User: What is the starting design, and how does it sit on its target?

The target, listed as a Bacteroidota nuclear pore complex subunit and possibly just one domain, is: MERLEIEQSEYTPYAILDKINNILELGGRSLPENAIDFFDPIIGWLLQYSKVPNPKTSFNFKMEYFNTPSSKKMLDILTIMEEIRDSGIEVIINWHYDIDDKDMIDAGKEFAELVDLKFEFICNQ

The starting nanobody is: QVQLQESGGGLVQAGGSLRLSCAASGNILNSKVTGWYRQAPGKEREFVAAIINYDSIYYADSVKGRFTISRDNAKNTVYLQMNSLKPEDTAVYYCASGAQRYWGQGTQVTVSS

Backbone model:
């Protein structure tokens, strides 16, 4: 399964999806002009990954900001992770936030209430 | 016992259309992730289309604009409308639900040039 890497721009996040090295990560700012077009390859990769996931799957969110269309796509990512966990795979969501960004930690807590997944909240100073 | 059953495959000329159906027994289509995968000879199964959280629809790049996934909750059925078929679409098509914990038996689609 080929690695998918998307470079960060001013308005779109980076993505690193790598089964061999066990890296699943989304970070930066997400205000895409078309959230569907931006997130389609990411979601497609994860749907393919979910066929034979690694025995332990961690997904890292290192978001600086995201708009409402992006949050819906992030919920779809989390839904795929929840289905993987329901199949018996250990899944951990690592939610990174800056110490002074209360909105980001609150957003992570809201996502954690919507899905049955273990969240680790990781404070960056 | 939960079962998925695909139907609607067959032989079709390039440019033609087919509609695949996936009928489910039980509540299997209540899973938050349901979709279609395909496997060509000698290749791994690949993602084709999915519905996530009832209303979020995703397609592989190779089928965008040509294939349409839809769902009929009353019939407990998921569909794949395949238009403008190409020889490279030749594969066994599988319906899957619950992060691929439940698979159908597959239906063959053969597109001749």
């Amino acid at each position: 399964m080929e690695r998918l890497e998307i470079e960060q721009s001013e308005y779109t996040p980076y993505a690193i999806l790598d089964k061999i090295n066990n890296i699943l990560e989304l970070g930066g700012r997400s205000l895409p002009e078309n959230a569907i077009d931006f997130f389609d390859p990411i979601i497609g990769w994860l749907l393919q990954y979910s066929k034979v996931p690694n025995p332990k799957t961690s997904f890292n969110f290192k978001m600086e900001y995201f708009n409402t269309p992006s949050s819906k796509k992030m919920l779809d990512i989390l839904t795929i992770m929840e289905e993987i966990r329901d199949s018996g795979i250990e899944v951990i969501i690592n939610w990174h936030y800056d110490i002074d960004d209360k909105d980001m930690i609150d957003a992570g807590k809201e996502f954690a209430e919507l899905v049955d997944l273990k969240f680790e909240f990781i404070c960056n100073q | 016992q939960v079962q998925l059953q695909e139907s609607g495959g067959g032989l079709v000329q390039a440019g033609g259309s087919l509609r695949l159906s996936c009928a489910a027994s039980g509540n299997i289509l209540n899973s938050k992730v349901t979709g279609w995968y395909r496997q060509a000879p000698g290749k791994e199964r690949e993602f084709v289309a999915a519905i996530i959280n009832y209303d979020s629809i995703y397609y592989a790049d190779s089928v965008k604009g040509r294939f349409t996934i839809s769902r009929d909750n009353a019939k407990n059925t998921v569909y794949l409308q395949m238009n403008s078929l190409k020889p490279e679409d030749t594969a066994v098509y599988y319906c899957a639900s619950g992060a691929q914990r439940y698979w159908g038996q597959g239906t063959q689609v053969t597109v001749s040039s």

Advisor: It lies against the target's helices. Binder CDR2 residues I52, N53, S56 and Y58 gather around target D76, with I52 and N53 also reaching T79. Framework Y37, R45 and F47 meet the target's G44 to K51 stretch, while binder K32, D55, K64 and R101 form salt bridges with target E82, K72, D40 and E83, respectively. Numbering is sequential along each chain, not an antibody scheme. All structures and outcomes here are computed, not measured.

User: What does I52->P + G98->V do to complex formation?

Advisor: It is predicted to be strongly disfavoured. Binder I52 rests against target L47, D76, T79 and I80, and G98 grazes E83; the variant has no reliable placement. Proline may distort CDR2, or valine may crowd CDR3.

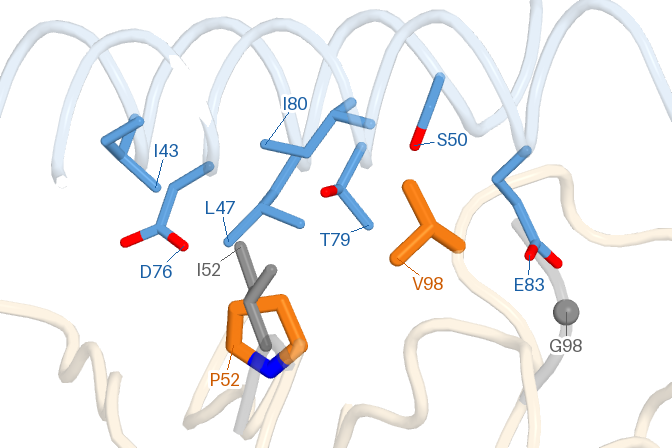
I52->P + G98->V near target L47, D76, T79 and E83, with old side chains gray, new ones orange and target residues blue. In every panel, a dashed line is a polar contact in that particular model; some don't hold up in repeat predictions, and the text doesn't count them.

User: Is the effect of I52->V on affinity positive, negative or null?

Advisor: Positive, in the prediction, so this becomes the working design. Valine, one carbon shorter, keeps target D76 and T79 but lets go of L47 and I80. Binder Q100 also loses its hydrogen bond to target S50. Fewer contacts do not explain a gain, though the smaller side chain may fit more comfortably.

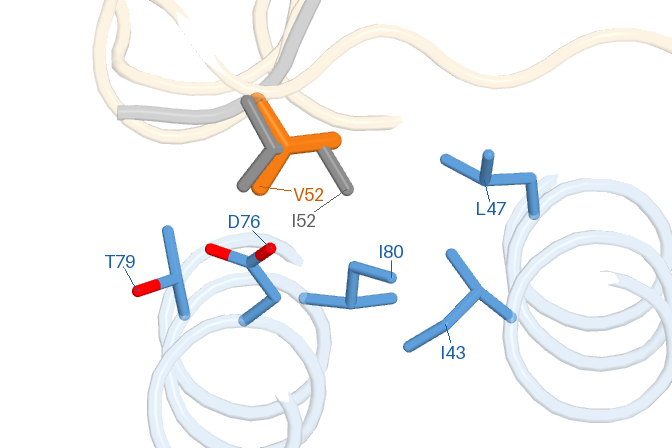
I52->V with target L47, D76, T79 and I80.

User: Will V52->Y + R101->K let the binder engage more strongly?

Advisor: No, it is predicted to engage far less strongly. Tyrosine adds target L47, I80 and a hydrogen bond to E83, but binder V33 loses E83, and R45 and F47 lose backbone hydrogen bonds to target Q48. Either residue at 101 only brushes target D86. The ring may push the framework away, although this step does not isolate it.

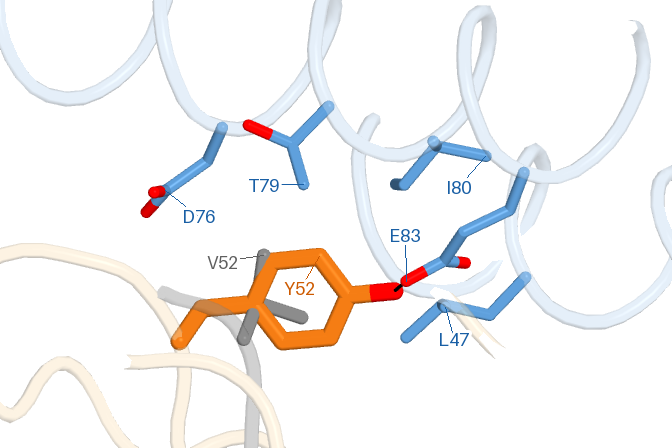
V52->Y with target L47, D76, T79, I80 and E83.

User: How does S31->T + Y58->V affect complex formation?

Advisor: It is predicted to be about unchanged, so V52 remains the only substitution kept. Binder Y58 lies against target I43, L47 and D76 and hydrogen-bonds to K73 and D76; valine reaches just D40 and I43. Position 31 still skims target E83. Binder R101 gains a salt bridge with E83, which might offset the losses.

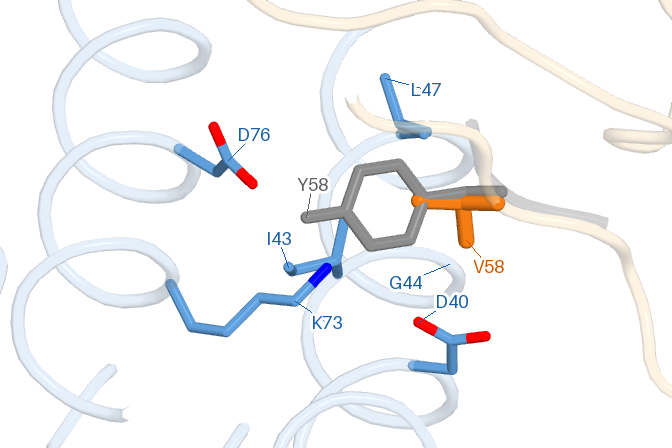
Y58->V with target D40, I43, L47, K73 and D76.

User: Which way does L29->F + V33->I move affinity?

Advisor: Neither way, as modelled. Binder position 29 has no persistent target contact before or after. Isoleucine at 33 adds target L47 and T79 to valine's I80 and E83, without evident benefit.

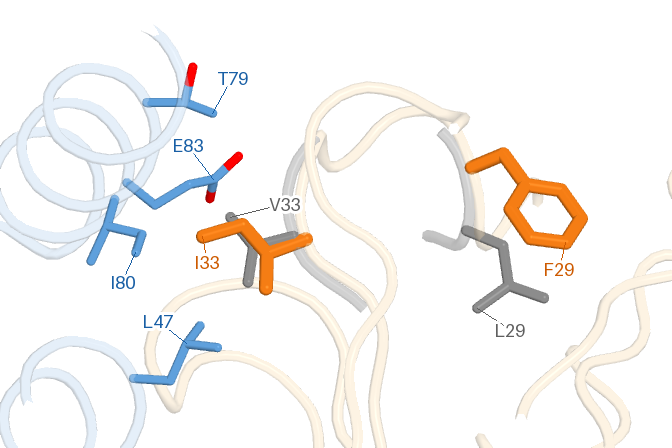
V33->I + L29->F with target L47, T79, I80 and E83.

User: Does V33->L strengthen engagement?

Advisor: No, the expected strength is about the same. Leucine trades target I80 for L47 and keeps E83. This position seems to accept several aliphatic shapes.

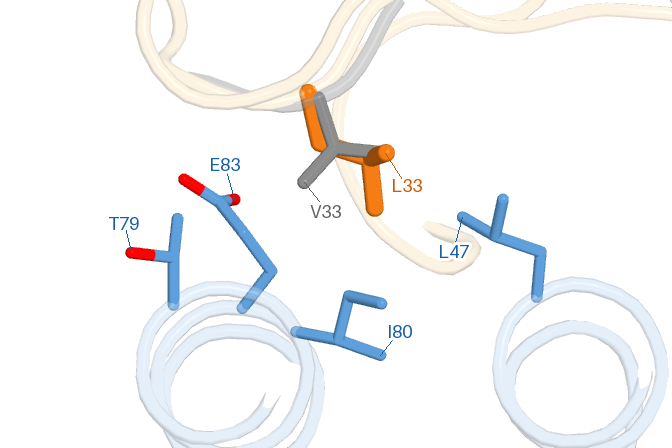
V33->L with target L47, I80 and E83.

User: What happens to complex formation with S56->M + Q100->T?

Advisor: The prediction leaves it essentially unaffected. Methionine replaces serine's hydrogen bond to target D76 with packing against K73 and D76. Threonine gives up glutamine's bond to the target K51 backbone and rests against S50 and K51. Packing may compensate for the lost bonds.

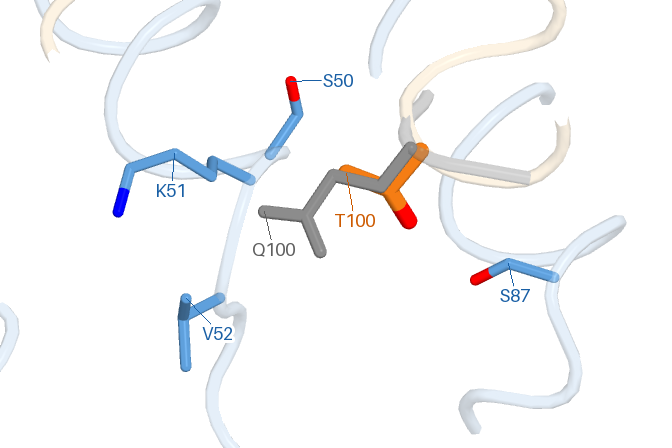
Q100->T with target S50 and K51.

User: What is the effect of V52->R on affinity?

Advisor: Strongly negative, by prediction. Valine's fit against target D76 and T79 gives way to a complex that cannot be modelled with confidence. Although D76 offers an opposite charge, arginine is probably too long and polar for this spot.

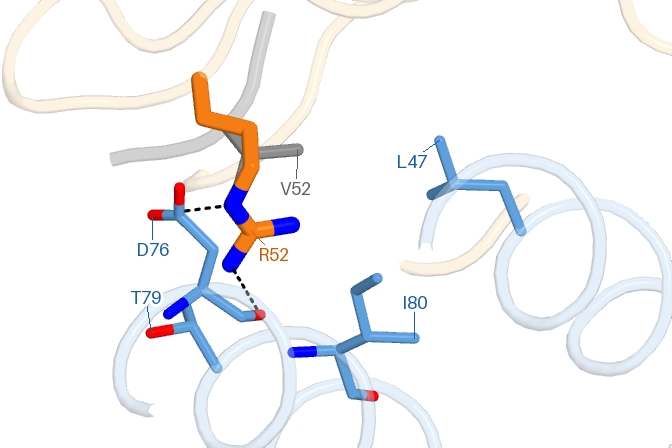
V52->R with target L47, D76, T79 and I80.

User: Will N53->H make the binder engage more strongly?

Advisor: No, less strongly, as computed. Asparagine hydrogen-bonds to both target D76 and T79, whereas histidine keeps only T79. Binder R101 gains contact with target D86, but that apparently cannot replace the bond to D76.

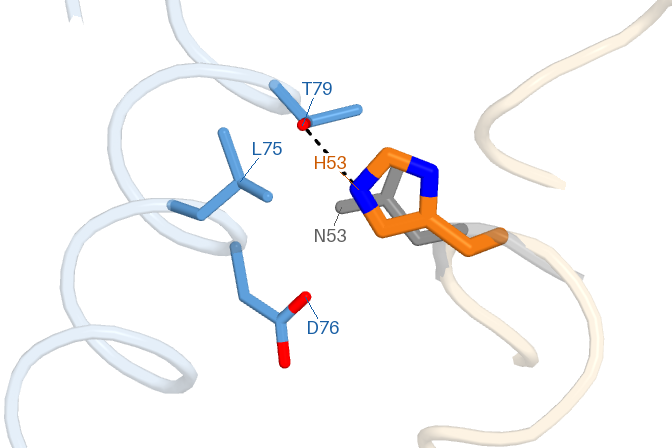
N53->H with target D76 and T79.

User: What is the outcome of Y58->K + Q100->E for complex formation?

Advisor: It is predicted to be heavily disfavoured, and no dependable binding arrangement emerges. Lysine removes the ring lying on target I43 and L47 and may repel K73. Glutamate puts a charge where glutamine bonds to the target K51 backbone. Either could contribute.

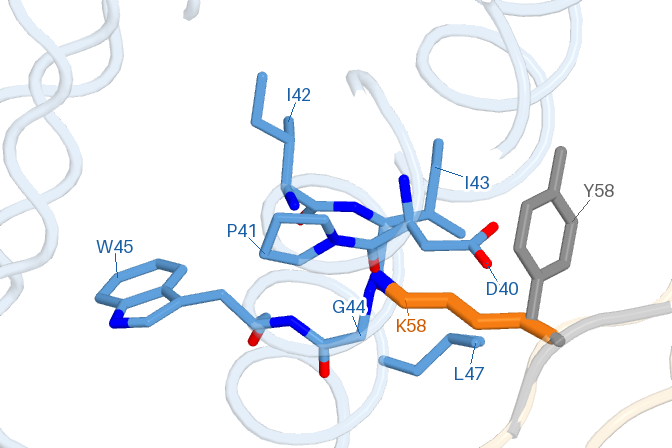
Y58->K, laid onto the earlier design's pose, with target D40, I43 and L47.

User: Is Y58->M positive, negative or null for affinity?

Advisor: The predicted effect is negative. Methionine retains only target I43, losing L47 and the hydrogen bonds to K73 and D76. Binder Q100 gains a backbone bond to target L47, but K32, Y37 and R45 lose polar links. Tyrosine appears to help seat the wider interface, though the tolerated valine variant suggests it is not indispensable.

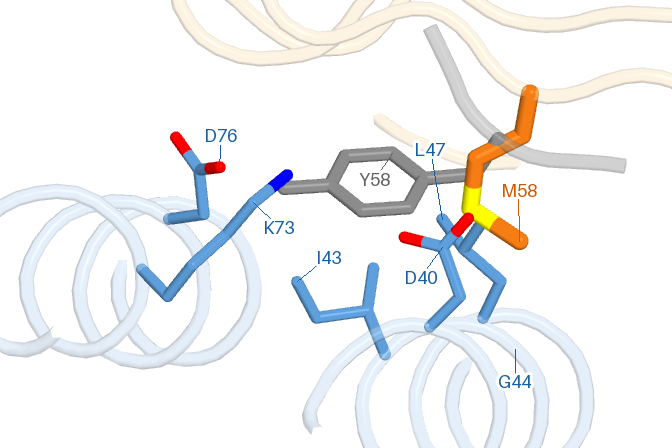
Y58->M with target I43, L47, K73 and D76.

User: Does the binder hold more strongly with S31->A + V33->I?

Advisor: No, about as strongly in the model. Alanine drops serine's faint contact with target E83, and isoleucine again adds L47 and T79. Neither seems to matter much.

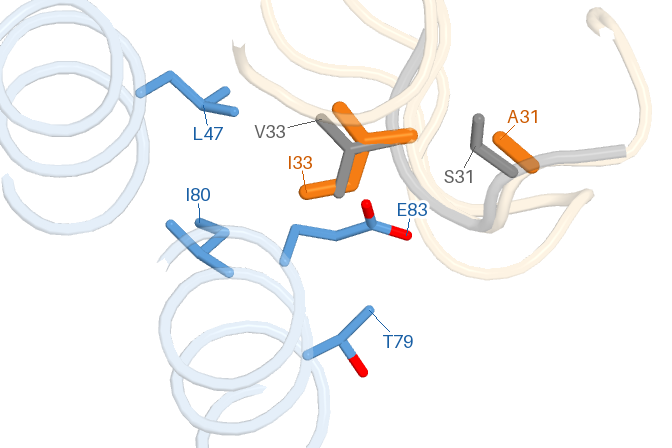
V33->I + S31->A with target L47, T79, I80 and E83.

User: How does complex formation respond to S56->F + Y58->K?

Advisor: It is predicted to be much less favourable, with no trustworthy pose. Both substitutions remove a hydroxyl that bonds to target D76. Lysine at 58 now features in two steep declines, making it suspect, but it never appears alone.

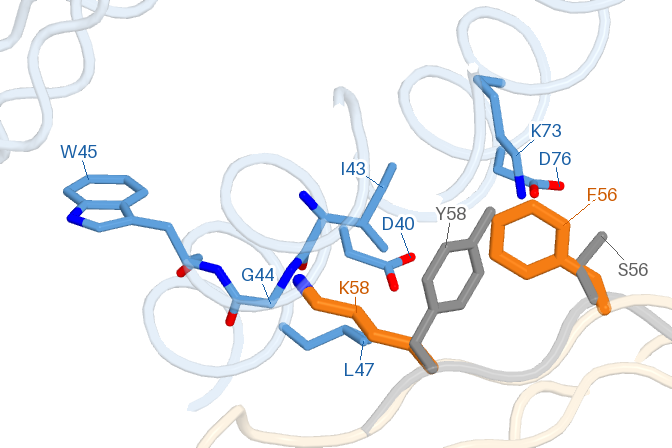
Y58->K + S56->F, laid onto the earlier design's pose, with target I43, L47, K73 and D76.

User: What does N53->H + Y58->I do to affinity?

Advisor: The computed effect is strongly negative. Histidine again keeps only target T79, and isoleucine touches just D40 and I43, so both positions lose D76. Binder K64 also loses its salt bridge to target D40. The drop exceeds that of N53->H alone, suggesting isoleucine adds to the cost.

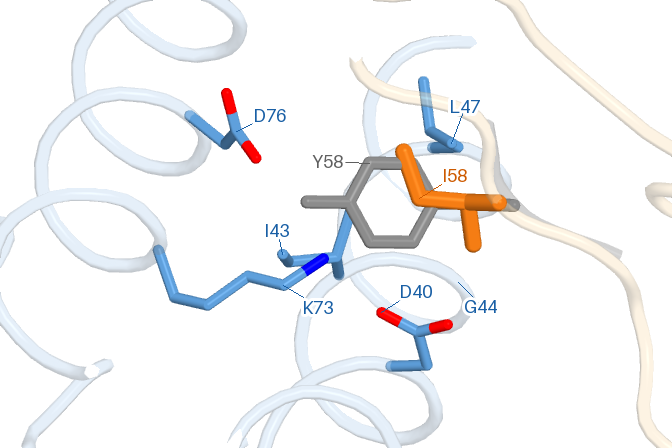
Y58->I with target D40, I43, K73 and D76.

User: Will S31->R strengthen engagement?

Advisor: No, predicted strength stays about level. Arginine turns a glancing contact with target E83 into a salt bridge. Such pairs often yield little at an interface's edge, where water competes for both charges.

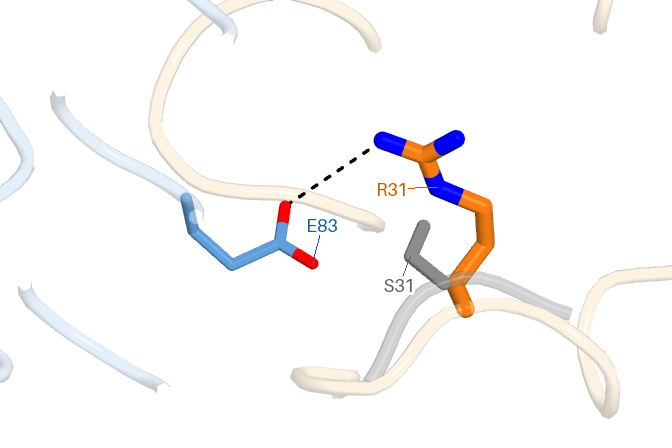
S31->R with target E83.

User: Is complex formation favoured by V52->N + Y58->F?

Advisor: It is predicted to be sharply disfavoured, and the binder's position becomes uncertain. Asparagine puts a polar group where valine meets target D76 and T79, while phenylalanine lacks the hydroxyl that bonds to K73 and D76. Their shares cannot be separated.

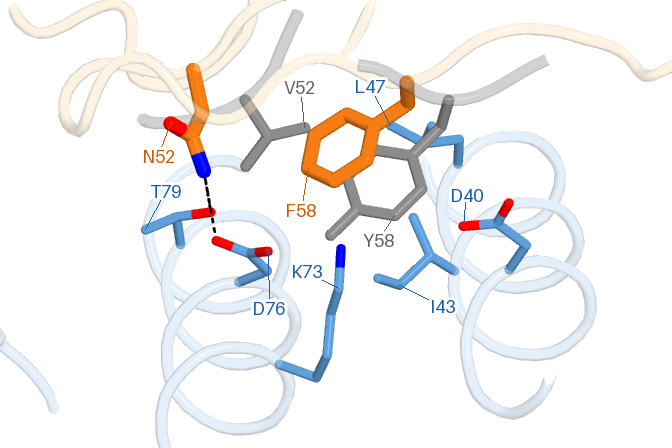
Y58->F + V52->N with target I43, L47, K73, D76 and T79.

User: How does affinity change with I57->L + R101->P?

Advisor: The predicted effect is positive, and both join V52 in the working design. Neither residue at binder position 57 keeps steady contact with the target, and proline loses arginine's slight touch on target D86. Contacts do not explain the gain; loop shape or stiffness might, but neither substitution can be credited alone.

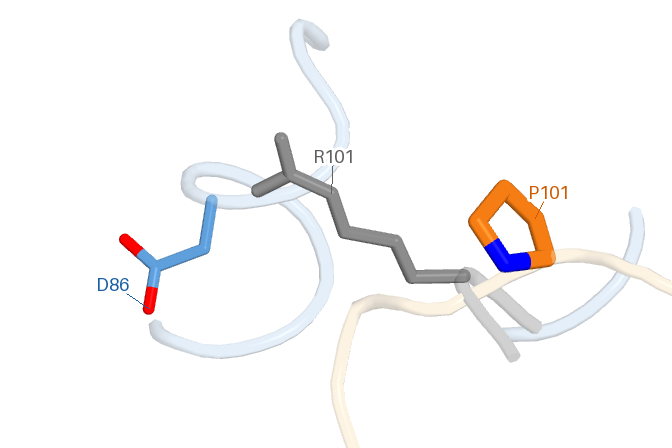
R101->P with target D86.

User: Will V52->Y + Y58->N give stronger engagement?

Advisor: No, far weaker engagement is predicted. Tyrosine at 52 leaves target T79 for I43 and a hydrogen bond to D76. Asparagine at 58 keeps I43 and L47 but bonds to D40 instead of K73 and D76. Binder S56 loses its D76 bond too, so the new bonds seem a poor exchange.

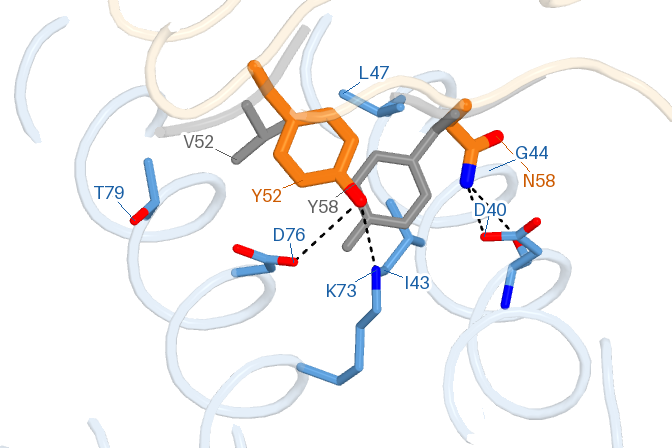
Y58->N + V52->Y with target D40, I43, K73, D76 and T79.

User: Which design comes out best overall?

Advisor: The one carrying I52->V + I57->L + R101->P, which is predicted to bind better than the start, with a confidently modelled interface.

Its sequence is: QVQLQESGGGLVQAGGSLRLSCAASGNILNSKVTGWYRQAPGKEREFVAAIVNYDSLYYADSVKGRFTISRDNAKNTVYLQMNSLKPEDTAVYYCASGAQPYWGQGTQVTVSS

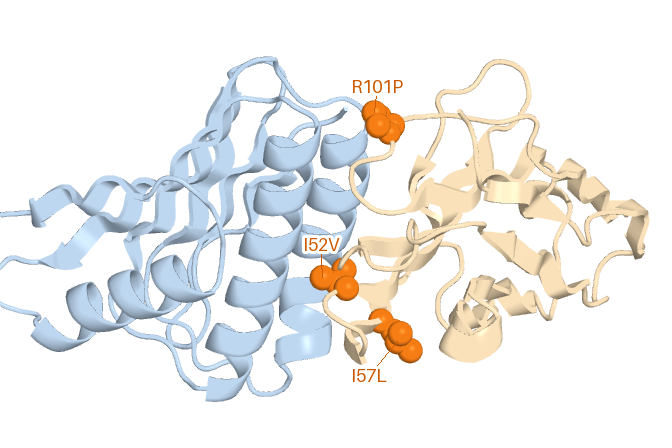
The whole final complex, with the target pale blue, the binder pale orange and side chains differing from the start as orange spheres.

User: What does this target want from a binder?

Advisor: The predictions favour a small nonpolar side chain at binder position 52, ideally valine, against target D76 and T79. Around it they favour hydrogen bonds to D76 from N53, S56 and Y58, with the tyrosine also covering target I43 and L47 and bonding to K73. Binder Y37, F47 and A50 pack around target L47, and K32 and K64 pair with target E82 and D40, though these positions are never varied. L57 and P101 are favoured as a pair.

Binder positions 31 and 33 tolerate change without predicted gain, as does the M56 and T100 pair. The predictions argue against arginine at 52, histidine at 53 and methionine at 58. With less certainty, because they come only in combinations, they also disfavour proline, tyrosine or asparagine at 52, and lysine, isoleucine, phenylalanine or asparagine at 58. Preserving the fit around target D76 appears to matter more than adding contacts.